# Reshaping a minibinder against a cobalamin biosynthesis protein

The target is a cobalamin biosynthesis protein from Pseudonocardia, or possibly one domain of it.

Target sequence: MSGARFVVGLGCRRGVDAADVEAVVRALLEHHGVDRDTVQSYATLDARADEPGLRAVVGDALRTYSSRQLASVSVPNPSTRVSDAVGTPSVAEAAALYAAGELASPGSTVELIGEKLAGTGATAALARISATSAGTPSHG

Starting minibinder: PNLEEMSDDEAIEYLSNKYGVKEKDIVAVLAFYVADYLGLEDAEKKYEKRKEKIYKKYGVDNEEFEKEIEELSDIVIKKYF

A model of the two together, with the target as the first chain:
Amino acid sequence: MSGARFVVGLGCRRGVDAADVEAVVRALLEHHGVDRDTVQSYATLDARADEPGLRAVVGDALRTYSSRQLASVSVPNPSTRVSDAVGTPSVAEAAALYAAGELASPGSTVELIGEKLAGTGATAALARISATSAGTPSHG
Amino acid sequence: PNLEEMSDDEAIEYLSNKYGVKEKDIVAVLAFYVADYLGLEDAEKKYEKRKEKIYKKYGVDNEEFEKEIEELSDIVIKKYF
């Protein structure tokens, strides 16, 4: 448990079933061997903040961001002309990184872990917040 | 041809050539489907209006075009969004 904390970023269609959200989250965490208790937050687009299927799975641990905020994030597989037209990258990857960056303490590193996972009606991505060994806080 | 085996640029060019729709207008129709999937209300409304104009301009409001453009939109969503 010590050392690493995680953020799960989620993209989903309007009207997504809670079971489909739960399935993609579970598959993502199992694939990477991540204990759900180490997931500090979930993150998504603000347009999906009140999506019932999403809220049922993530509850109060959901952070939301505007499309402009998410567009500021560099993702490994930037879309081409379509993402430029829409004005946002992959919601799951961008939200995971953005939220992890907000949650990270100074000196921590933030990175995506593996590939995003696409399920039925939802996509999930995993970001890790790792404390750097920048010295033991002993004086202050 | 198999859209899944093409890059998104190749698939856009393919549909553009097949239906005589400029590539930028193919992109705009795809943007509608992506915005709808993501729930970007302002973008969805913007691109819905553009899609309607594009369909009228090119005469492609038909089942054949809808099937292929929806298929490409699903591929793009899974791959990039």

All structures and outcomes here are computed predictions, and none has been confirmed by experiment.

## The binder's second and third helices

The first step makes I12V/Y37H. Binder Ile12 rests against target Arg81, while binder Tyr37 lies on target Cys12 and Arg13 and makes a backbone hydrogen bond to Arg48. The model finds binding about as likely as before, so the start remains the best design so far. Both new side chains only graze the target, suggesting that the original contacts add little at this stage.

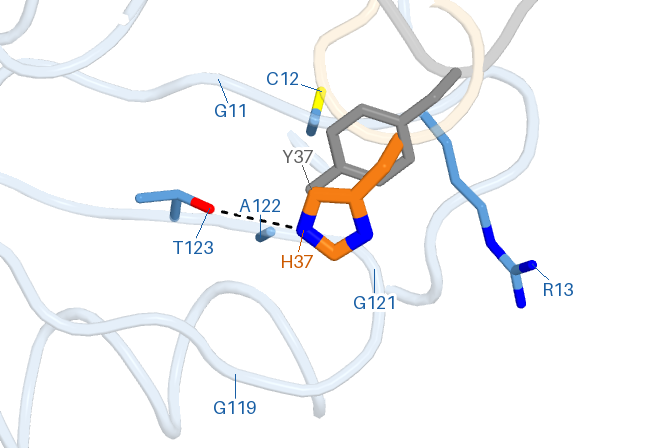
Y37H near target Cys12 and Arg13, with the old side chain gray, the new one orange and target residues blue. The close-ups each come from a single predicted structure, whose polar contacts are dashed; the text goes by what most predictions agree on, which may be fewer bonds.

Y37F/G39T removes the same tyrosine's hydroxyl and replaces a binder loop glycine that skims target Arg14, Ala47 and Arg48. This design is less likely to bind, by the model, and is dropped. It yields no reliable pose, so contacts cannot say which change matters.

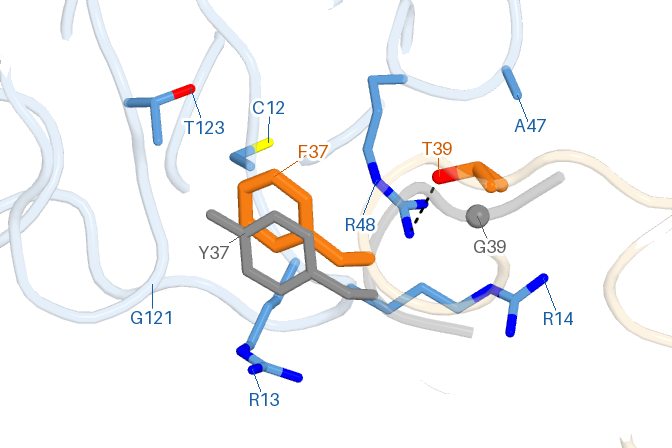
Y37F/G39T beside target Cys12, Arg13, Arg14 and Arg48.

A43I enlarges a residue of the binder's third helix that has no steady target contact. The model rates binding more likely, and the change is kept. Ile43 reaches target Val86, probably burying hydrophobic surface that alanine is too short to cover.

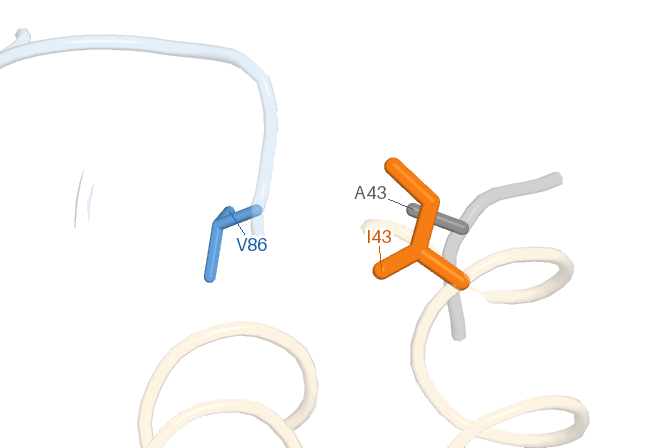
A43I next to target Val86.

I43N/F81K alters that isoleucine and the binder's terminal Phe81, which touches target Val82, Ser83 and Pro89. Predicted binding becomes far less likely, and both changes are discarded. The binder cannot be placed with confidence, plausibly because two hydrophobic contact residues turn polar at once.

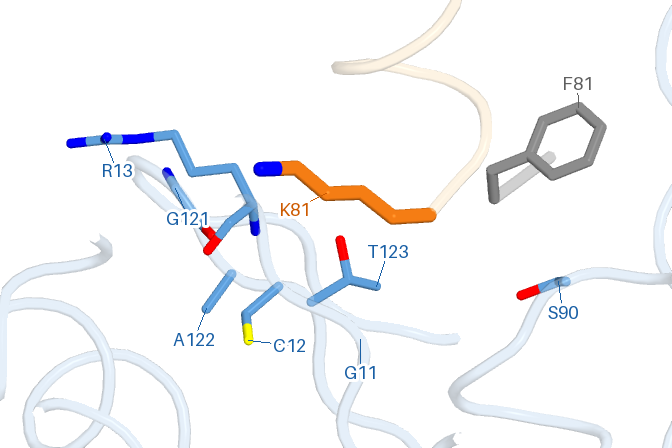
F81K with target Cys12, Arg13, Ser90 and Thr123.

Y37W/L38E changes binder Tyr37, still on target Cys12 and Arg13, and binder Leu38, which only brushes target Val91 and nearby residues. The result is more likely to bind, by the model, and becomes the best design so far. Trp37 keeps the tyrosine's contacts and extends over target Gly11, Gly121 and Ala122, while Glu38 hydrogen-bonds to the backbone of target Val91. A broad ring should suit a surface of such small residues, though either change could supply the gain.

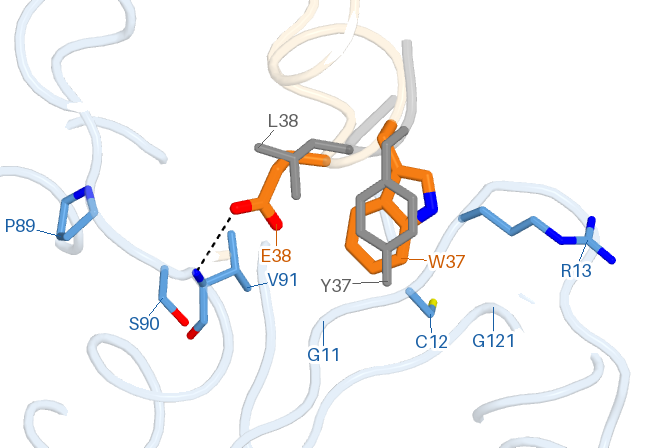
Y37W/L38E among target Gly11, Cys12, Arg13, Val91 and Gly121.

## Along the target's Arg81 helix

In I12E/A31I, the binder's old Ile12 leans on target Arg81, and its Ala31 lightly meets target Val82, Ala85 and Val86. The model judges binding far less likely, so neither change stays. Glu12 forms a salt bridge with Arg81, but binder Glu23 loses its own. Ile31 presses on Val82 and Ala85 while binder Trp37 leaves target Gly11 and Cys12, so the added bulk may be shifting the second helix.

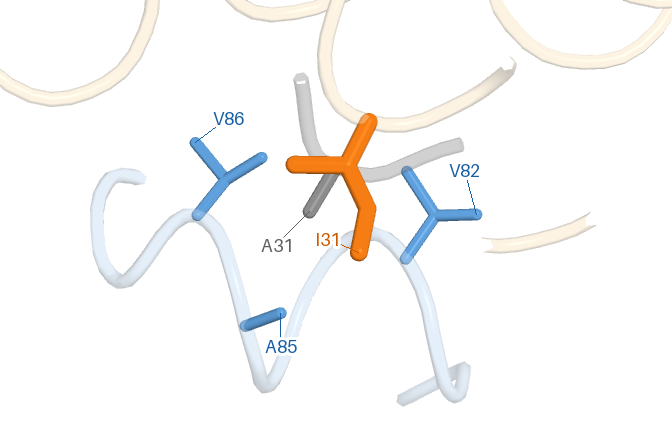
A31I facing target Val82, Ala85 and Val86.

Next comes D8L/K24E/E41D. Binder Asp8 grazes target Thr80, and the other two residues have no lasting contact. This variant is far less likely to bind, by the model, and is set aside. Leu8 settles on Thr80, Glu24 brushes target Arg81 and Asp41 pairs with target Arg14, but binder Ile12 and Phe81 lose their packing on target Arg81 and Pro89, respectively. The contacts single out no cause.

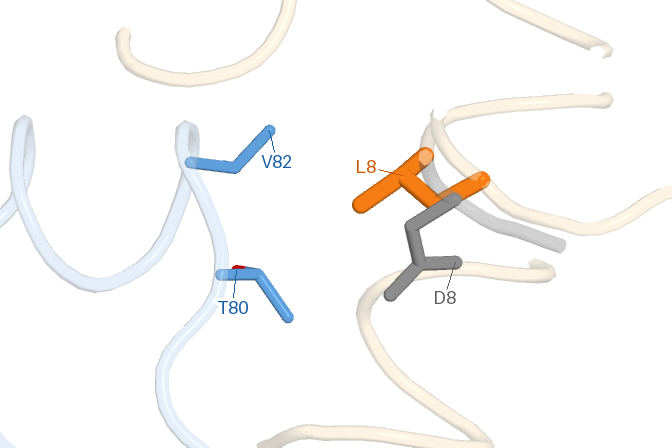
D8L near target Thr80 and Val82.

L30M/I43M replaces the binder's Leu30, on target Val82, and its Ile43, on target Val86. Modelled binding is less likely, and the pair is rejected. Met30 holds Val82, but Met43 hardly reaches Val86, and binder Glu38 loses its hydrogen bond. A flexible methionine may fill this spot less snugly than a branched isoleucine.

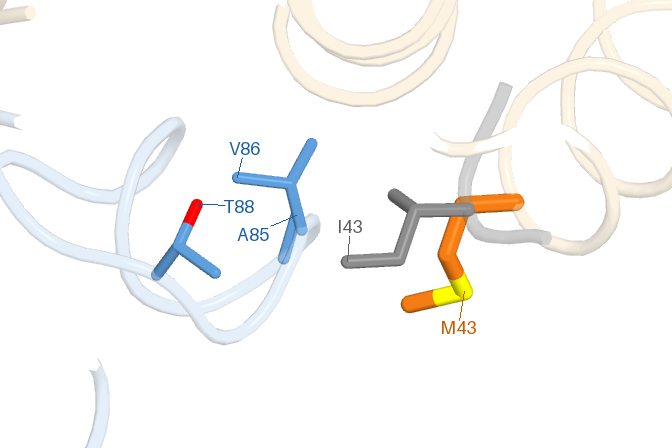
I43M beside target Ala85, Val86 and Thr88.

L30Y/K79E/F81Y revisits Leu30 along with binder Lys79, which skims target Asn77 and Lys116. Binder Phe81 now lies on target Ser83 and Pro89, with backbone hydrogen bonds to Ser90 and Thr123. By the model, binding is far less likely, and nothing is carried forward. Tyr30 retains target Val82 and Glu79 hydrogen-bonds to target Thr80, but Tyr81 keeps only the bond to Thr123. Its lost packing, together with a looser fit at binder Trp37, may outweigh the new polar contacts.

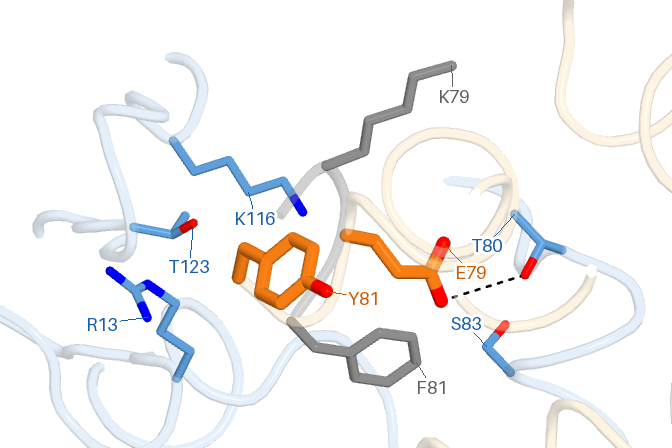
F81Y and K79E near target Thr80, Ser83, Lys116 and Thr123, with the old binder laid onto the new pose.

## The rim of the interface

D8L/D25E/I69V changes binder Asp8, at the edge of target Thr80, and two residues without steady target contacts. The model considers this design more likely to bind, and all three changes are adopted. Leu8 sits against Thr80, perhaps favoring its methyl group, while Glu25 and Val69 stay off the target. No change is isolated here, and the opposite outcome of D8L/K24E/E41D shows how much accompanying changes matter.

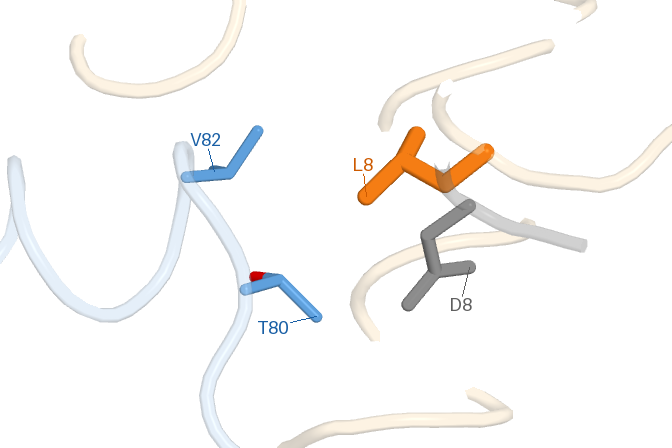
D8L alongside target Thr80 and Val82.

N2S/K22S swaps two binder loop residues, neither in steady contact with the target. Predicted binding becomes more likely, making this the best design so far. The serines do not engage the target either. Binder Phe81 regains target Pro89 while binder Lys78 and Tyr80 lose contacts, which leaves the gain without a clear explanation.

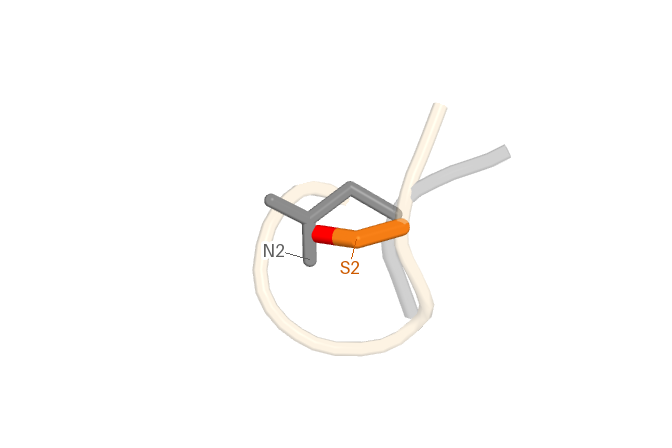
N2S, with no target residue close enough to be drawn.

## The aromatic contacts and their neighbors

W37Q replaces the binder ring that spans target Gly11 to Arg13 and Gly121 to Thr123. The design is far less likely to bind, by the model, so tryptophan stays. Gln37 makes backbone-to-backbone hydrogen bonds with target Cys12 and Arg13 but lies only against Gly121. Those bonds apparently cannot make up for the ring's coverage.

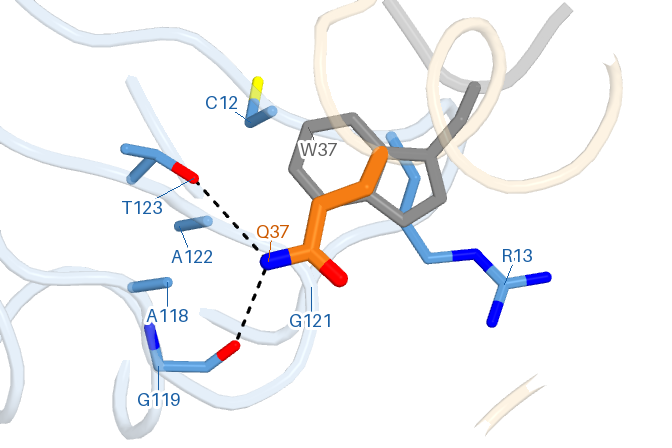
W37Q near target Cys12, Arg13 and Gly121.

V27Y/K78Q changes binder Val27, against target Arg81 and Val82, and binder Lys78, against target Ala118. The model finds binding far less likely, and the step is undone. Both new residues keep those partners, yet Arg81 loses its packing with binder Ile12 and its salt bridge with binder Glu23. The large tyrosine may be crowding the arginine out of position.

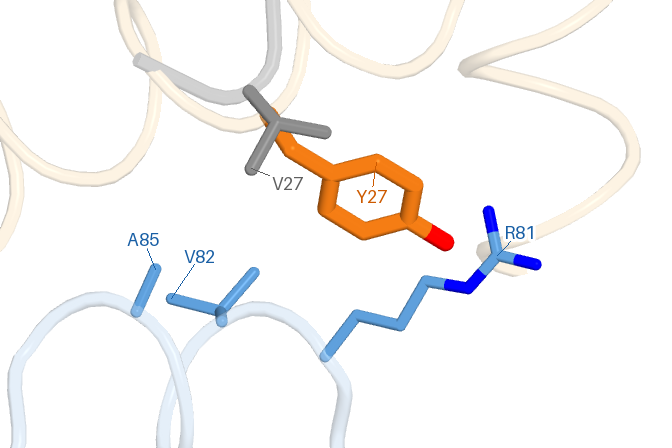
V27Y facing target Arg81, Val82 and Ala85.

E38R/F81N alters binder Glu38, bonded to the backbone of target Val91, and binder Phe81, now nestled among target Ser83, Val86, Pro89 and Ser90. Binding is far less likely in the prediction, so both are restored. No dependable pose emerges, and the charge reversal, the loss of the ring or both could be responsible.

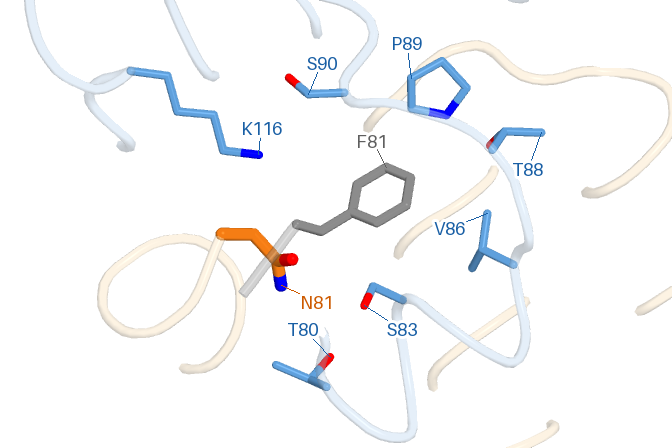
F81N among target Ser83, Val86, Pro89 and Ser90.

D9Q/I77K/F81L changes Phe81 again, plus binder Asp9, salt-bridged to target Arg81, and binder Ile77, which makes a backbone hydrogen bond to target Lys116. The model rates this design far less likely to bind, and it is dropped. Its placement is too uncertain for contacts to explain why.

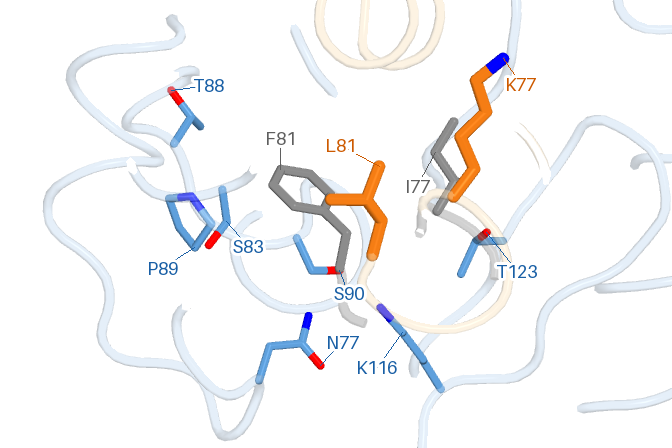
F81L and I77K near target Asn77, Ser83, Pro89 and Lys116.

F81L alone replaces the same ring on target Ser83, Val86, Pro89 and Ser90. The predicted chance of binding is about unchanged, and the best design so far keeps phenylalanine. Leu81 still touches Ser83 and Ser90, with backbone hydrogen bonds to target Asn77 and Lys116, so a nonpolar side chain seems sufficient. The previous step's loss therefore probably involves D9Q, I77K or both.

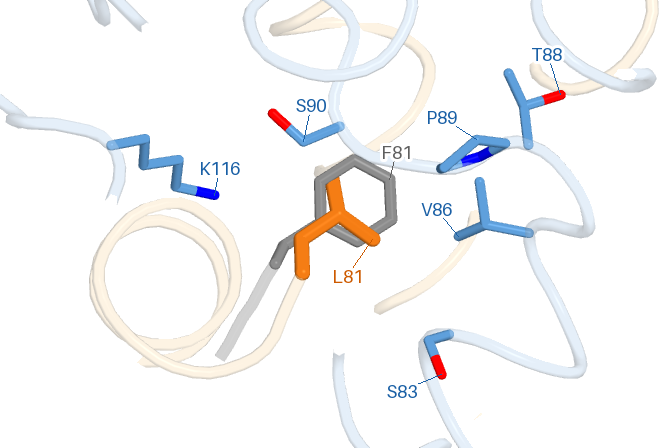
F81L beside target Ser83, Pro89, Ser90 and Lys116.

W37D puts a short acid in place of the binder tryptophan covering the target's Gly11 and Gly121 segments. Binding is far less likely, by the model, and the change is discarded. Asp37 merely grazes target Cys12 and Arg13, which again suggests that the design has come to depend on broad packing here.

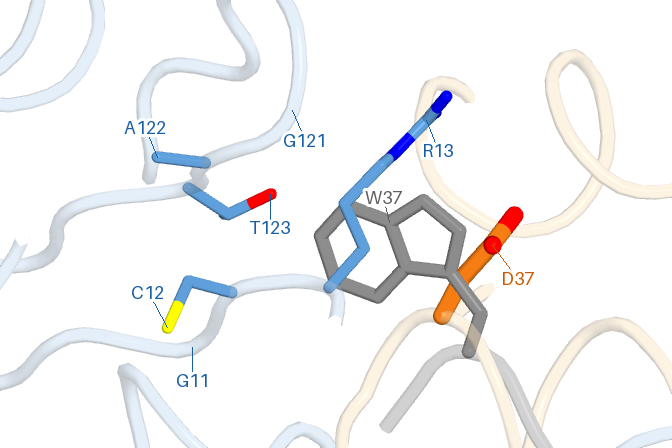
W37D with target Gly11, Cys12, Arg13 and Gly121.

V27M/Y80D changes binder Val27, on target Arg81 and Val82, and binder Tyr80, on target Thr80. The model judges the result less likely to bind, and it is not kept. Met27 holds the valine's partners, while Asp80 trades packing for a backbone-to-backbone hydrogen bond with target Ser79. Binder Leu8, Leu30 and Phe81 also lose packing contacts, which new contacts elsewhere apparently fail to offset.

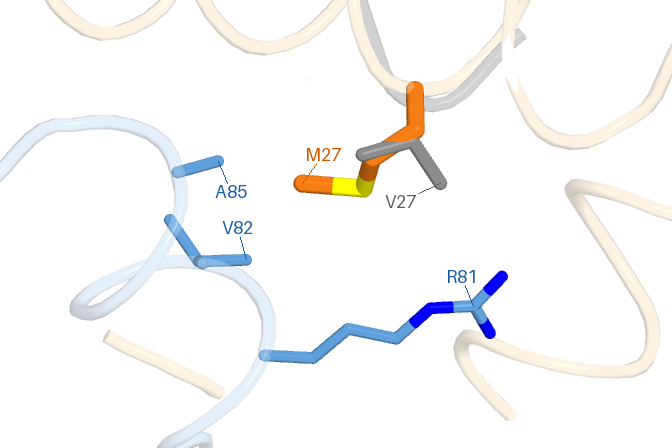
V27M next to target Arg81, Val82 and Ala85.

## The whole interface

The best design overall is: PSLEEMSLDEAIEYLSNKYGVSEKEIVAVLAFYVADWEGLEDIEKKYEKRKEKIYKKYGVDNEEFEKEVEELSDIVIKKYF

It carries N2S/D8L/K22S/D25E/Y37W/L38E/A43I/I69V. By the model, it is far more likely to bind than the start, and its interface is predicted with confidence.

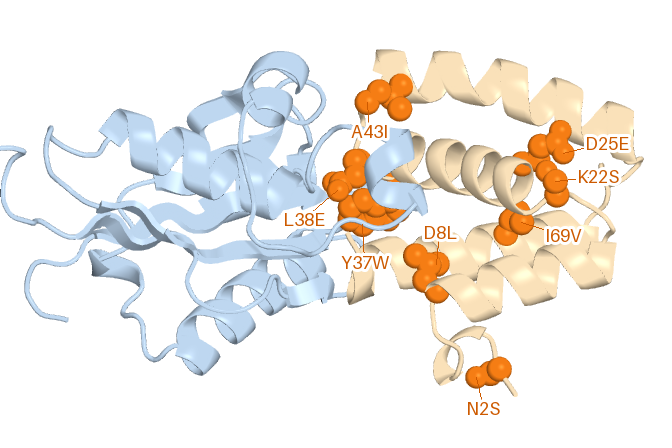
The final complex, with the target pale blue, the binder pale orange and side chains that differ from the start as orange spheres.

The predictions favor tryptophan at binder position 37, spread across the target's Gly11 and Gly121 segments, and isoleucine at 43, against target Val86. Binder position 81 accepts phenylalanine or leucine. Single changes support each of these preferences.

Combined changes give weaker support to binder Glu38 at the backbone of target Val91 and binder Leu8 on target Thr80. Around target Arg81 and Val82, the favored binder keeps Asp9 and Glu23 as salt-bridge partners and Ile12, Val27 and Leu30 as nonpolar packing.

The predictions disfavor glutamine or aspartate at binder position 37 and, less certainly, added bulk at 27, 30 or 31 and polar groups at 43 or 81. New hydrogen bonds and salt bridges often appear in designs predicted to bind less well, so they seem a poor trade for established packing.